The target was an N-acetyltransferase from Micrococcales, or possibly one domain of it: MEITVVHDPDLELFEARSSAGDRVGDVTYRRDGDVWDLVGTHVPPELGGRGIASAMLRDVLAQIRAVDGKVRPTCPFVVAYLDRHPDEATRV

The starting design was a 90-residue minibinder: GSYPWPGPIAEYSAIDKKTGKKAEIKVYAKLENGKVTKLMLIIMFEDGKDGPNPDAIEISDVTPDEVEEKIEEALNKIKERKPDLEIKKQ

The predicted pose of the binder on its target:
């Protein structure tokens, strides 16, 4: 599924929108210096099974890498994703 | 690090009857003061371009006595979207 992920630093989240412009999910975090503690992955149940959570997280991780960030995977979805894709983040 | 998402508290196997592709569904609970407040269902397909990546559904505002009901509701929504998916509890 094609999505656009936009970082909102004031709300401490990354928002995903579909190609039609609808909001389809978000990833919430807390910062501790260069560590991005990813604390929540929010995809509504009615949108589940479409690969949104993984597509969204892949983009989030790329944005964190672009600023040399490290990831603490508090959210269990982030753990599951990084177990399968360990090269996509510097995990703390 | 250590986190308050003990689990998985439930596991399911799944097979798409049309494609033969297999998936696992794992359910995690978030505990606050020893009591469940949220659930997360993580869906992982074994194979295919969309299959290796996990997917997630988060359910908020869950009380301990609602856990089984909320899991069943979420599984039914998955089946509505993928009617060929056969899901069995492990």
């Amino acid at each position: 599924m094609e999505i656009t992920v936009v970082h909102d630093p004031d709300l401490e989240l990354f928002e995903a929108r579909s190609s039609a412009g609808d909001r389809v999910g978000d990833v919430t975090y807390r910062r501790d210096g260069d560590v991005w503690d990813l604390v929540g992955t929010h995809v509504p149940p009615e949108l589940g099974g479409r690969g949104i959570a993984s597509a969204m997280l892949r983009d989030v991780l790329a944005q964190i890498r672009a600023v040399d960030g490290k990831v603490r995977p508090t959210c269990p979805f982030v753990v599951a994703y990084l177990d399968r894709h360990p090269d996509e983040a510097t995990r703390v | 690090g250590s986190y308050p998402w003990p689990g998985p508290i439930a596991e399911y196997s799944a097979i798409d009857k049309k494609t033969g592709k297999k998936a696992e569904i794992k359910v995690y609970a978030k505990l606050e003061n020893g009591k469940v407040t949220k659930l997360m269902l993580i869906i992982m397909f074994e194979d295919g371009k969309d299959g290796p990546n996990p997917d997630a559904i988060e359910i908020s505002d869950v009380t301990p006595d609602e856990v089984e009901e909320k899991i069943e509701e979420a599984l039914n929504k998955i089946k509505e979207r993928k009617p060929d998916l056969e899901i069995k509890k492990q």

The site comprised the target's strand residues V39, T41 and H42, a loop running through P45 and G48–G51 into a helix at A53 and S54, and the stretch from P73 to R84, whose helix presented P76, F77, A80 and Y81. Structures and outcomes alike were computed, so every statement about binding is a prediction rather than a measurement.

The first trial combined W5F, M44R, I57H and K82I, and the variant was predicted to bind far worse than the start. No reliable pose emerged. Binder W5, M44 and I57 had rested on target P76, R84 and P45, respectively. An arginine beside R84 may have been repelled, but no single mutation could be blamed.

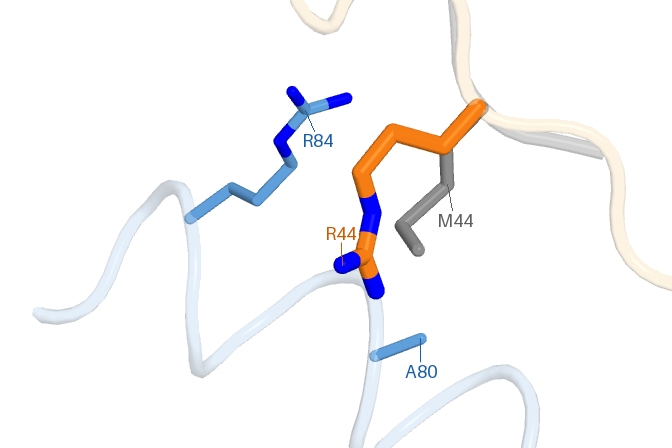
M44R near target A80 and R84, with the variant laid onto the earlier pose (old side chain gray, new orange, target residues blue). Here and below, any dashes link polar atoms that lie close in one sampled model; some don't hold up in repeat predictions, and the text doesn't count them.

For D47E, the prediction was far better, and this variant became the working design. Neither acid held a steady contact with the target. Elsewhere, binder W5 gained a hydrogen bond to the backbone of target V39 and binder M44 reached target A80, while other contacts lapsed. These shifts did not clearly explain so large a gain.

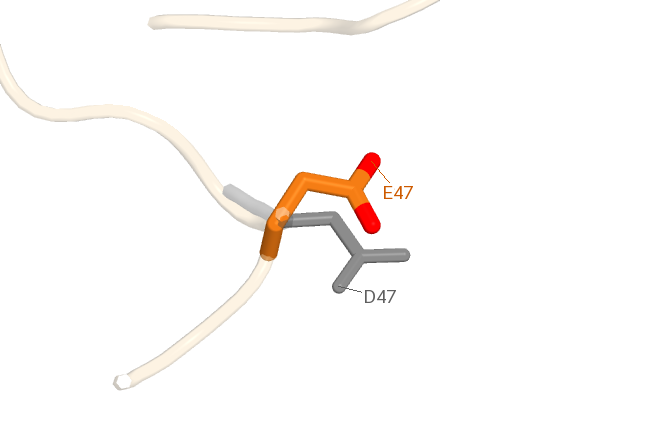
D47E, with the old binder laid onto the new pose and no target residue close enough to draw.

With K82F on the binder, predicted binding stayed about level, and the working design was unchanged. The ring settled against target G49, where the lysine had made no lasting contact, but this brought no evident benefit.

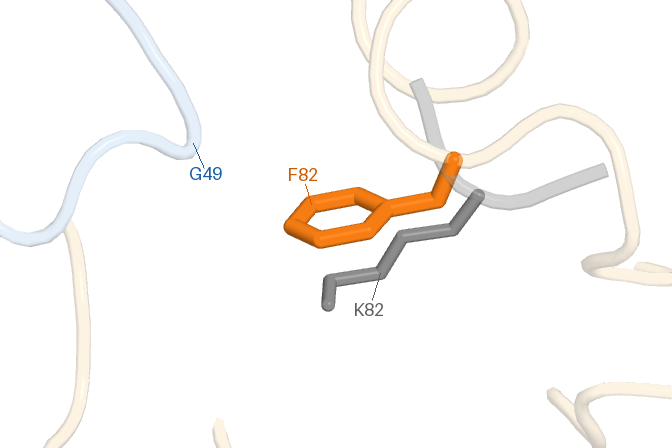
K82F beside target G49.

The variant carrying F45I, E47S, P54R and D55E was predicted to bind far worse and was dropped. It could not be placed with confidence. Binder P54 had lain against target F77 and Y81, and binder D55 had hydrogen-bonded to the backbone of target G49. A long, charged arginine plausibly suited that aromatic surface poorly, although the mutations were not separated.

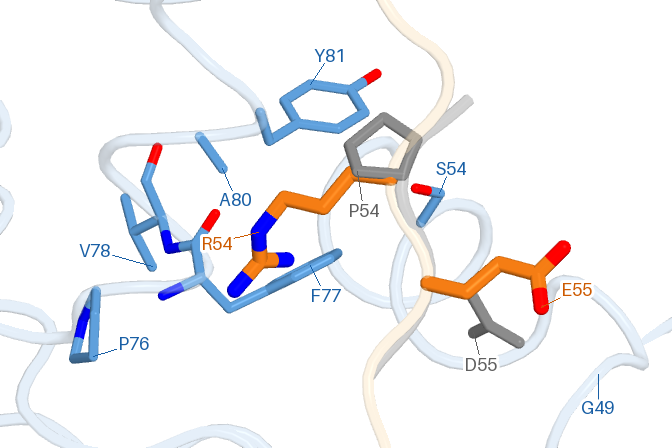
P54R and D55E, laid onto the earlier pose, near target G49, S54, F77 and Y81.

For F45L, E58R and R81M together, the computed verdict was far worse. Binder L45 kept its backbone hydrogen bond to target R84. Binder E58 had bonded to target H42 and paired backbones with V43, whereas the arginine engaged T41 instead. Binder M81 lost the arginine's bond to the backbone of target G48. Losing these anchors may have outweighed the removal of a like charge near target R50.

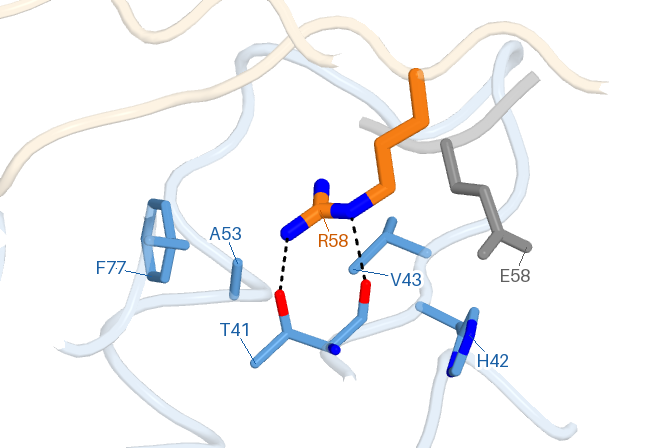
E58R near target T41, H42 and V43.

With K49D, P54S, D55S and A56Y on the binder, predicted binding fell far below that of the working design. No dependable pose remained. Three consecutive residues facing target G49, S54, F77 and Y81 had changed at once, so their effects could not be distinguished.

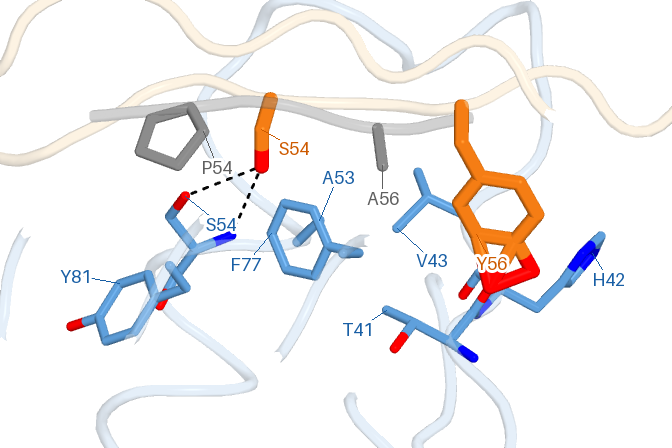
A56Y and P54S near target H42, V43, S54, F77 and Y81.

The I57P variant was expected to bind far worse and was discarded. The isoleucine had rested on target P45, and the variant had no trustworthy pose. Proline lacks an amide hydrogen and restricts the backbone, so it may have distorted the binder strand just where E58 paired with target V43.

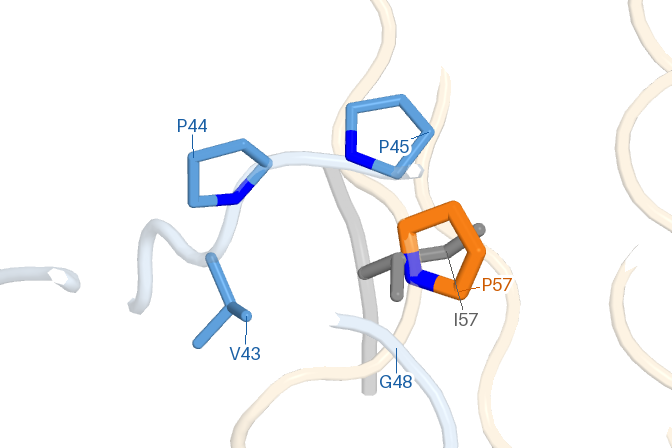
I57P, laid onto the earlier pose, near target V43, P45 and G48.

For S2E, I57E and E58D, the prediction was far worse. Binder position 2 had scarcely met the target. Binder E57 gave up the isoleucine's nonpolar contact with target P45, and D58, one carbon shorter than glutamate, lost the bonds to target H42 and V43. Either loss could have loosened this strand.

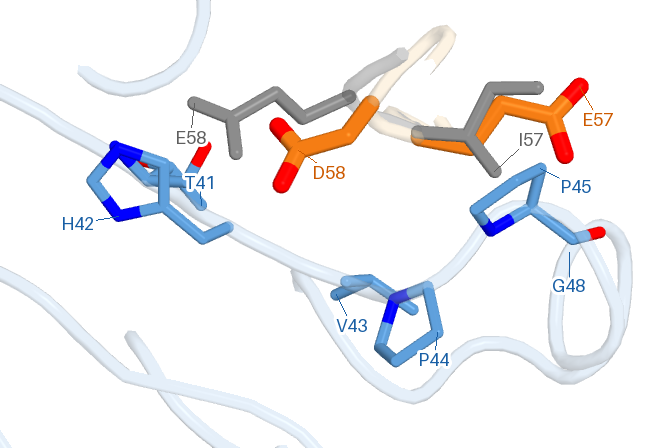
E58D and I57E near target H42, V43, P45 and G48.

N53P on the binder left predicted binding essentially flat and was not adopted. The asparagine had touched target S54 and hydrogen-bonded to H85, while the proline only grazed S54. That bond therefore seemed dispensable, or was offset by a new one from binder Y3 to the backbone of target T74.

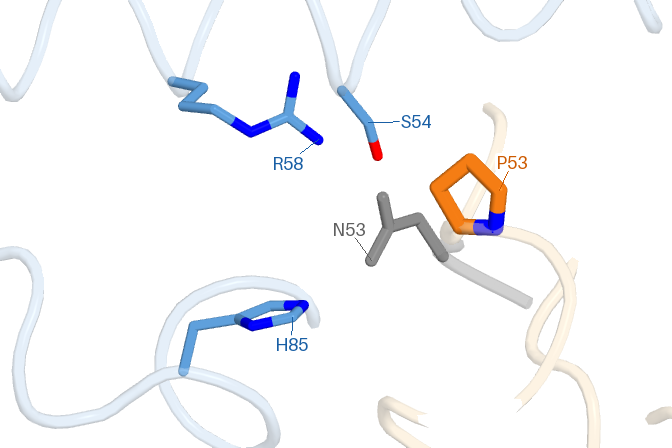
N53P near target S54, R58 and H85.

The N53Y variant was predicted to bind worse and was set aside. The tyrosine lay against target S54, Y81 and H85 without the hydrogen bond. Since proline had lost the same bond harmlessly, the ring's bulk was the likelier cause.

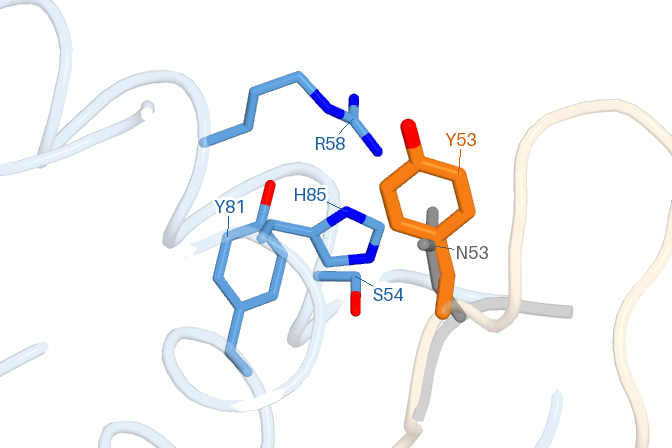
N53Y near target S54, Y81 and H85.

For D55L, the computed result was worse. Leucine rested on target G49 but could not reproduce the aspartate's hydrogen bond to its backbone, and the binder's contacts from I57 to target P45 and from E58 to target V43 also lapsed. This glycine-rich loop offered exposed backbone groups, which probably favored a polar partner.

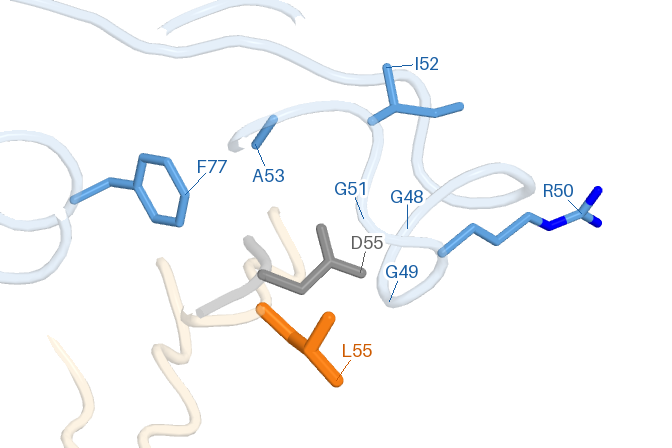
D55L against the target's G48–A53 segment.

With M40Q on the binder, predicted binding went down. Methionine had nestled against target T41, C75, P76 and F77, whereas glutamine formed hydrogen bonds to the backbones of T41 and F77. These apparently did not repay the loss of nonpolar packing on a largely hydrophobic patch.

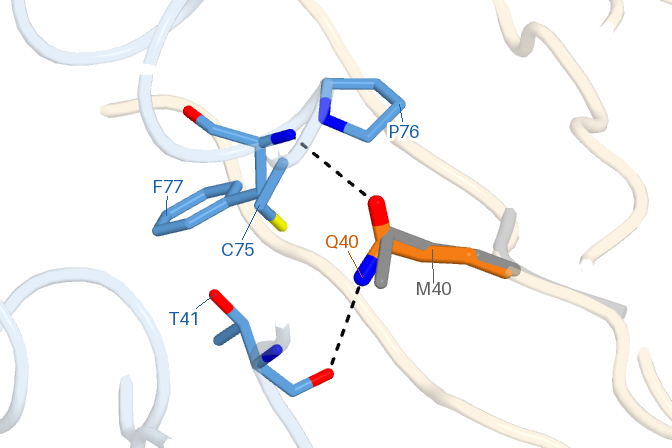
M40Q among target T41, C75, P76 and F77.

The variant combining K21R, N53P, D61N and K82F was predicted to bind far better and became the working design. Binder positions 21 and 61 made no steady contact, P53 brushed target G51 and S54, and F82 lay on target G49. Binder E47 now reached target R84, and binder D55 regained bonds to the backbones of target R50 and G51. N53P and K82F had each been neutral alone, so the gain could have come from their combination or from the other two mutations.

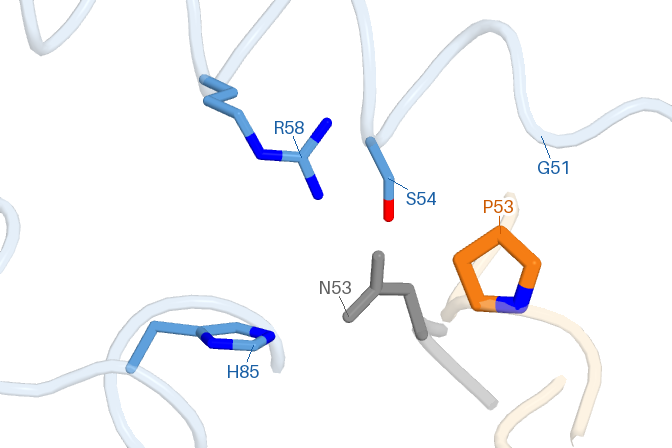
N53P near target G51, S54 and H85.

For P54F, the prediction was far worse. The ring kept the proline's contact with target F77 and added A80, Y81, R84 and H85, but binder M44 lost its hold on target A80 and R84. The larger side chain may have displaced the methionine, while the binder loop also lost proline's rigidity.

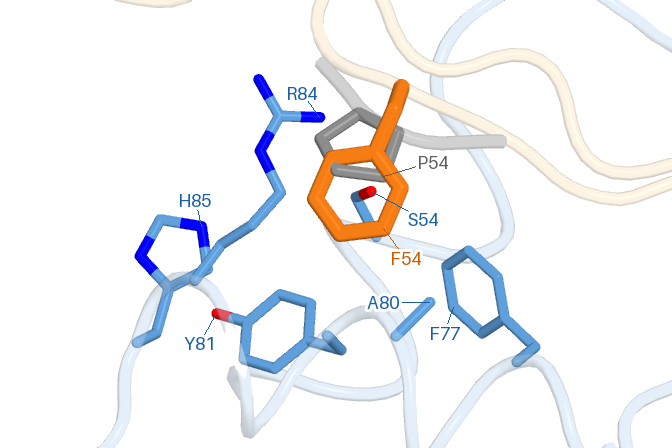
P54F near target F77, A80, Y81, R84 and H85.

K77I on the binder left predicted binding about the same and was not retained. Both side chains lay against target P45, suggesting that the lysine's aliphatic stem served as well as isoleucine and that its charge mattered little.

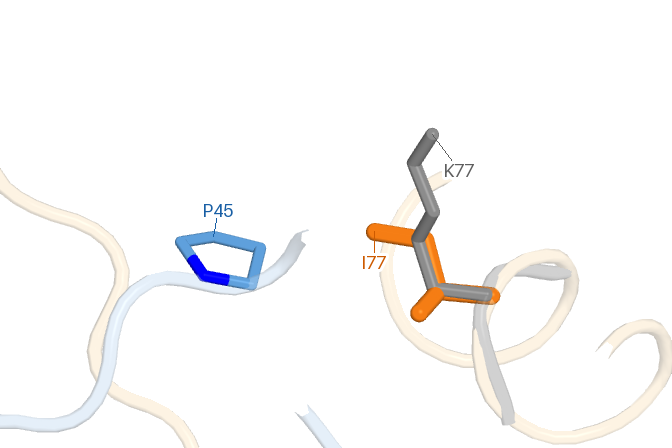
K77I beside target P45.

The variant with A56F, P64E and R81F was predicted to bind better and became the working design. Binder A56 had reached only target F77, whereas phenylalanine also met T41, H42, V43 and A53, apparently filling the space between them. Binder F81 lay over target G48 and G49 and removed a positive charge near R50, while position 64 stayed clear of the target. Binder E47 also formed a salt bridge with target R84. Both rings were plausible contributors, but neither was tested alone, and Y56 and M81 had appeared in combinations that fared badly.

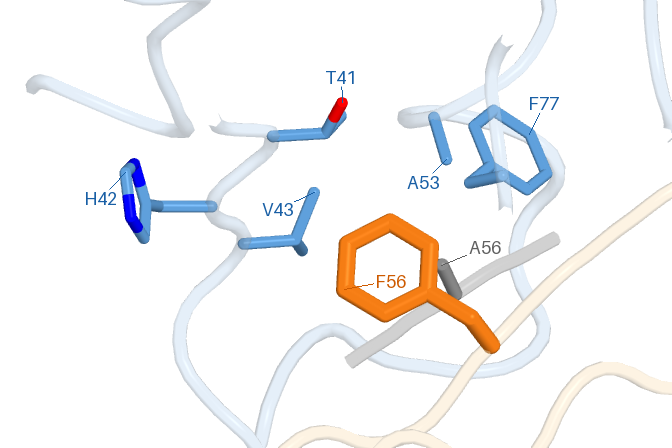
A56F among target T41, H42, V43, A53 and F77.

For D55T, the computed verdict was worse, and the aspartate stayed. It had bonded to the backbones of target G49 and G51, whereas threonine only skimmed G49 and F77. Together with the leucine result, this suggested that polarity alone was insufficient and that the loop preferred aspartate's reach and charge.

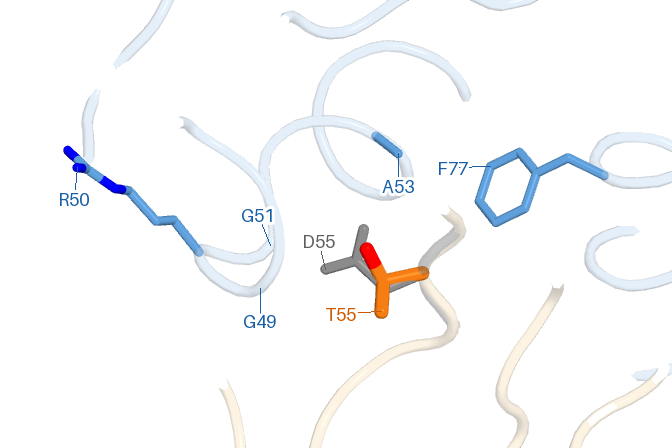
D55T near target G49, R50, G51 and F77.

The best design overall carried K21R, D47E, N53P, A56F, D61N, P64E, R81F and K82F. It had a confidently modelled interface and was predicted to bind far better than the start: GSYPWPGPIAEYSAIDKKTGRKAEIKVYAKLENGKVTKLMLIIMFEEGKDGPPPDFIEISNVTEDEVEEKIEEALNKIKEFFPDLEIKKQ

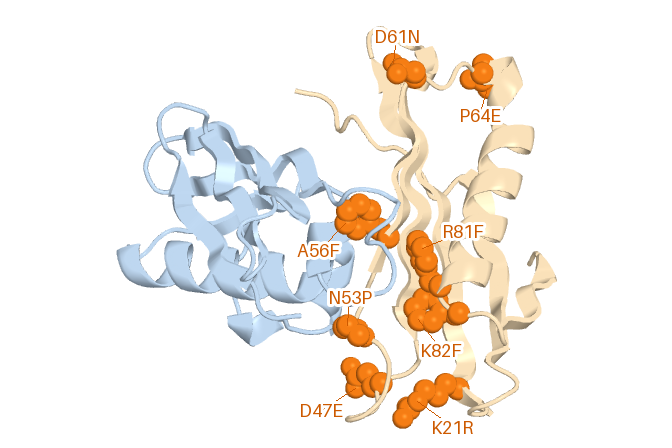
The final complex, with the target pale blue, the binder pale orange and the side chains that differ from the start as orange spheres.

Overall, the predictions favored a nonpolar core surrounded by a few well-placed polar contacts. Binder W5, Y28, M40 and I42 covered the target's P76–F77 patch, with Y3 and P4 on target T74 and M44 on target A80 and R84. The models preferred methionine to glutamine at binder position 40, a compact proline at 54, and aspartate at 55 to bond with the target's glycine-rich loop. Glutamate was favored at 47, where it ultimately paired with target R84. Phenylalanines at 56, beside target V43 and F77, and at 81, over target G48 and G49, were supported only as part of a group.

The predictions argued against bulky rings at binder positions 53 and 54, leucine or threonine at 55, and proline at 57. Every variant that altered I57 or E58 fared badly, although most carried other mutations and neither residue was among the main final contacts. Additional contacts did not by themselves improve predicted binding, particularly when they came at the expense of existing packing.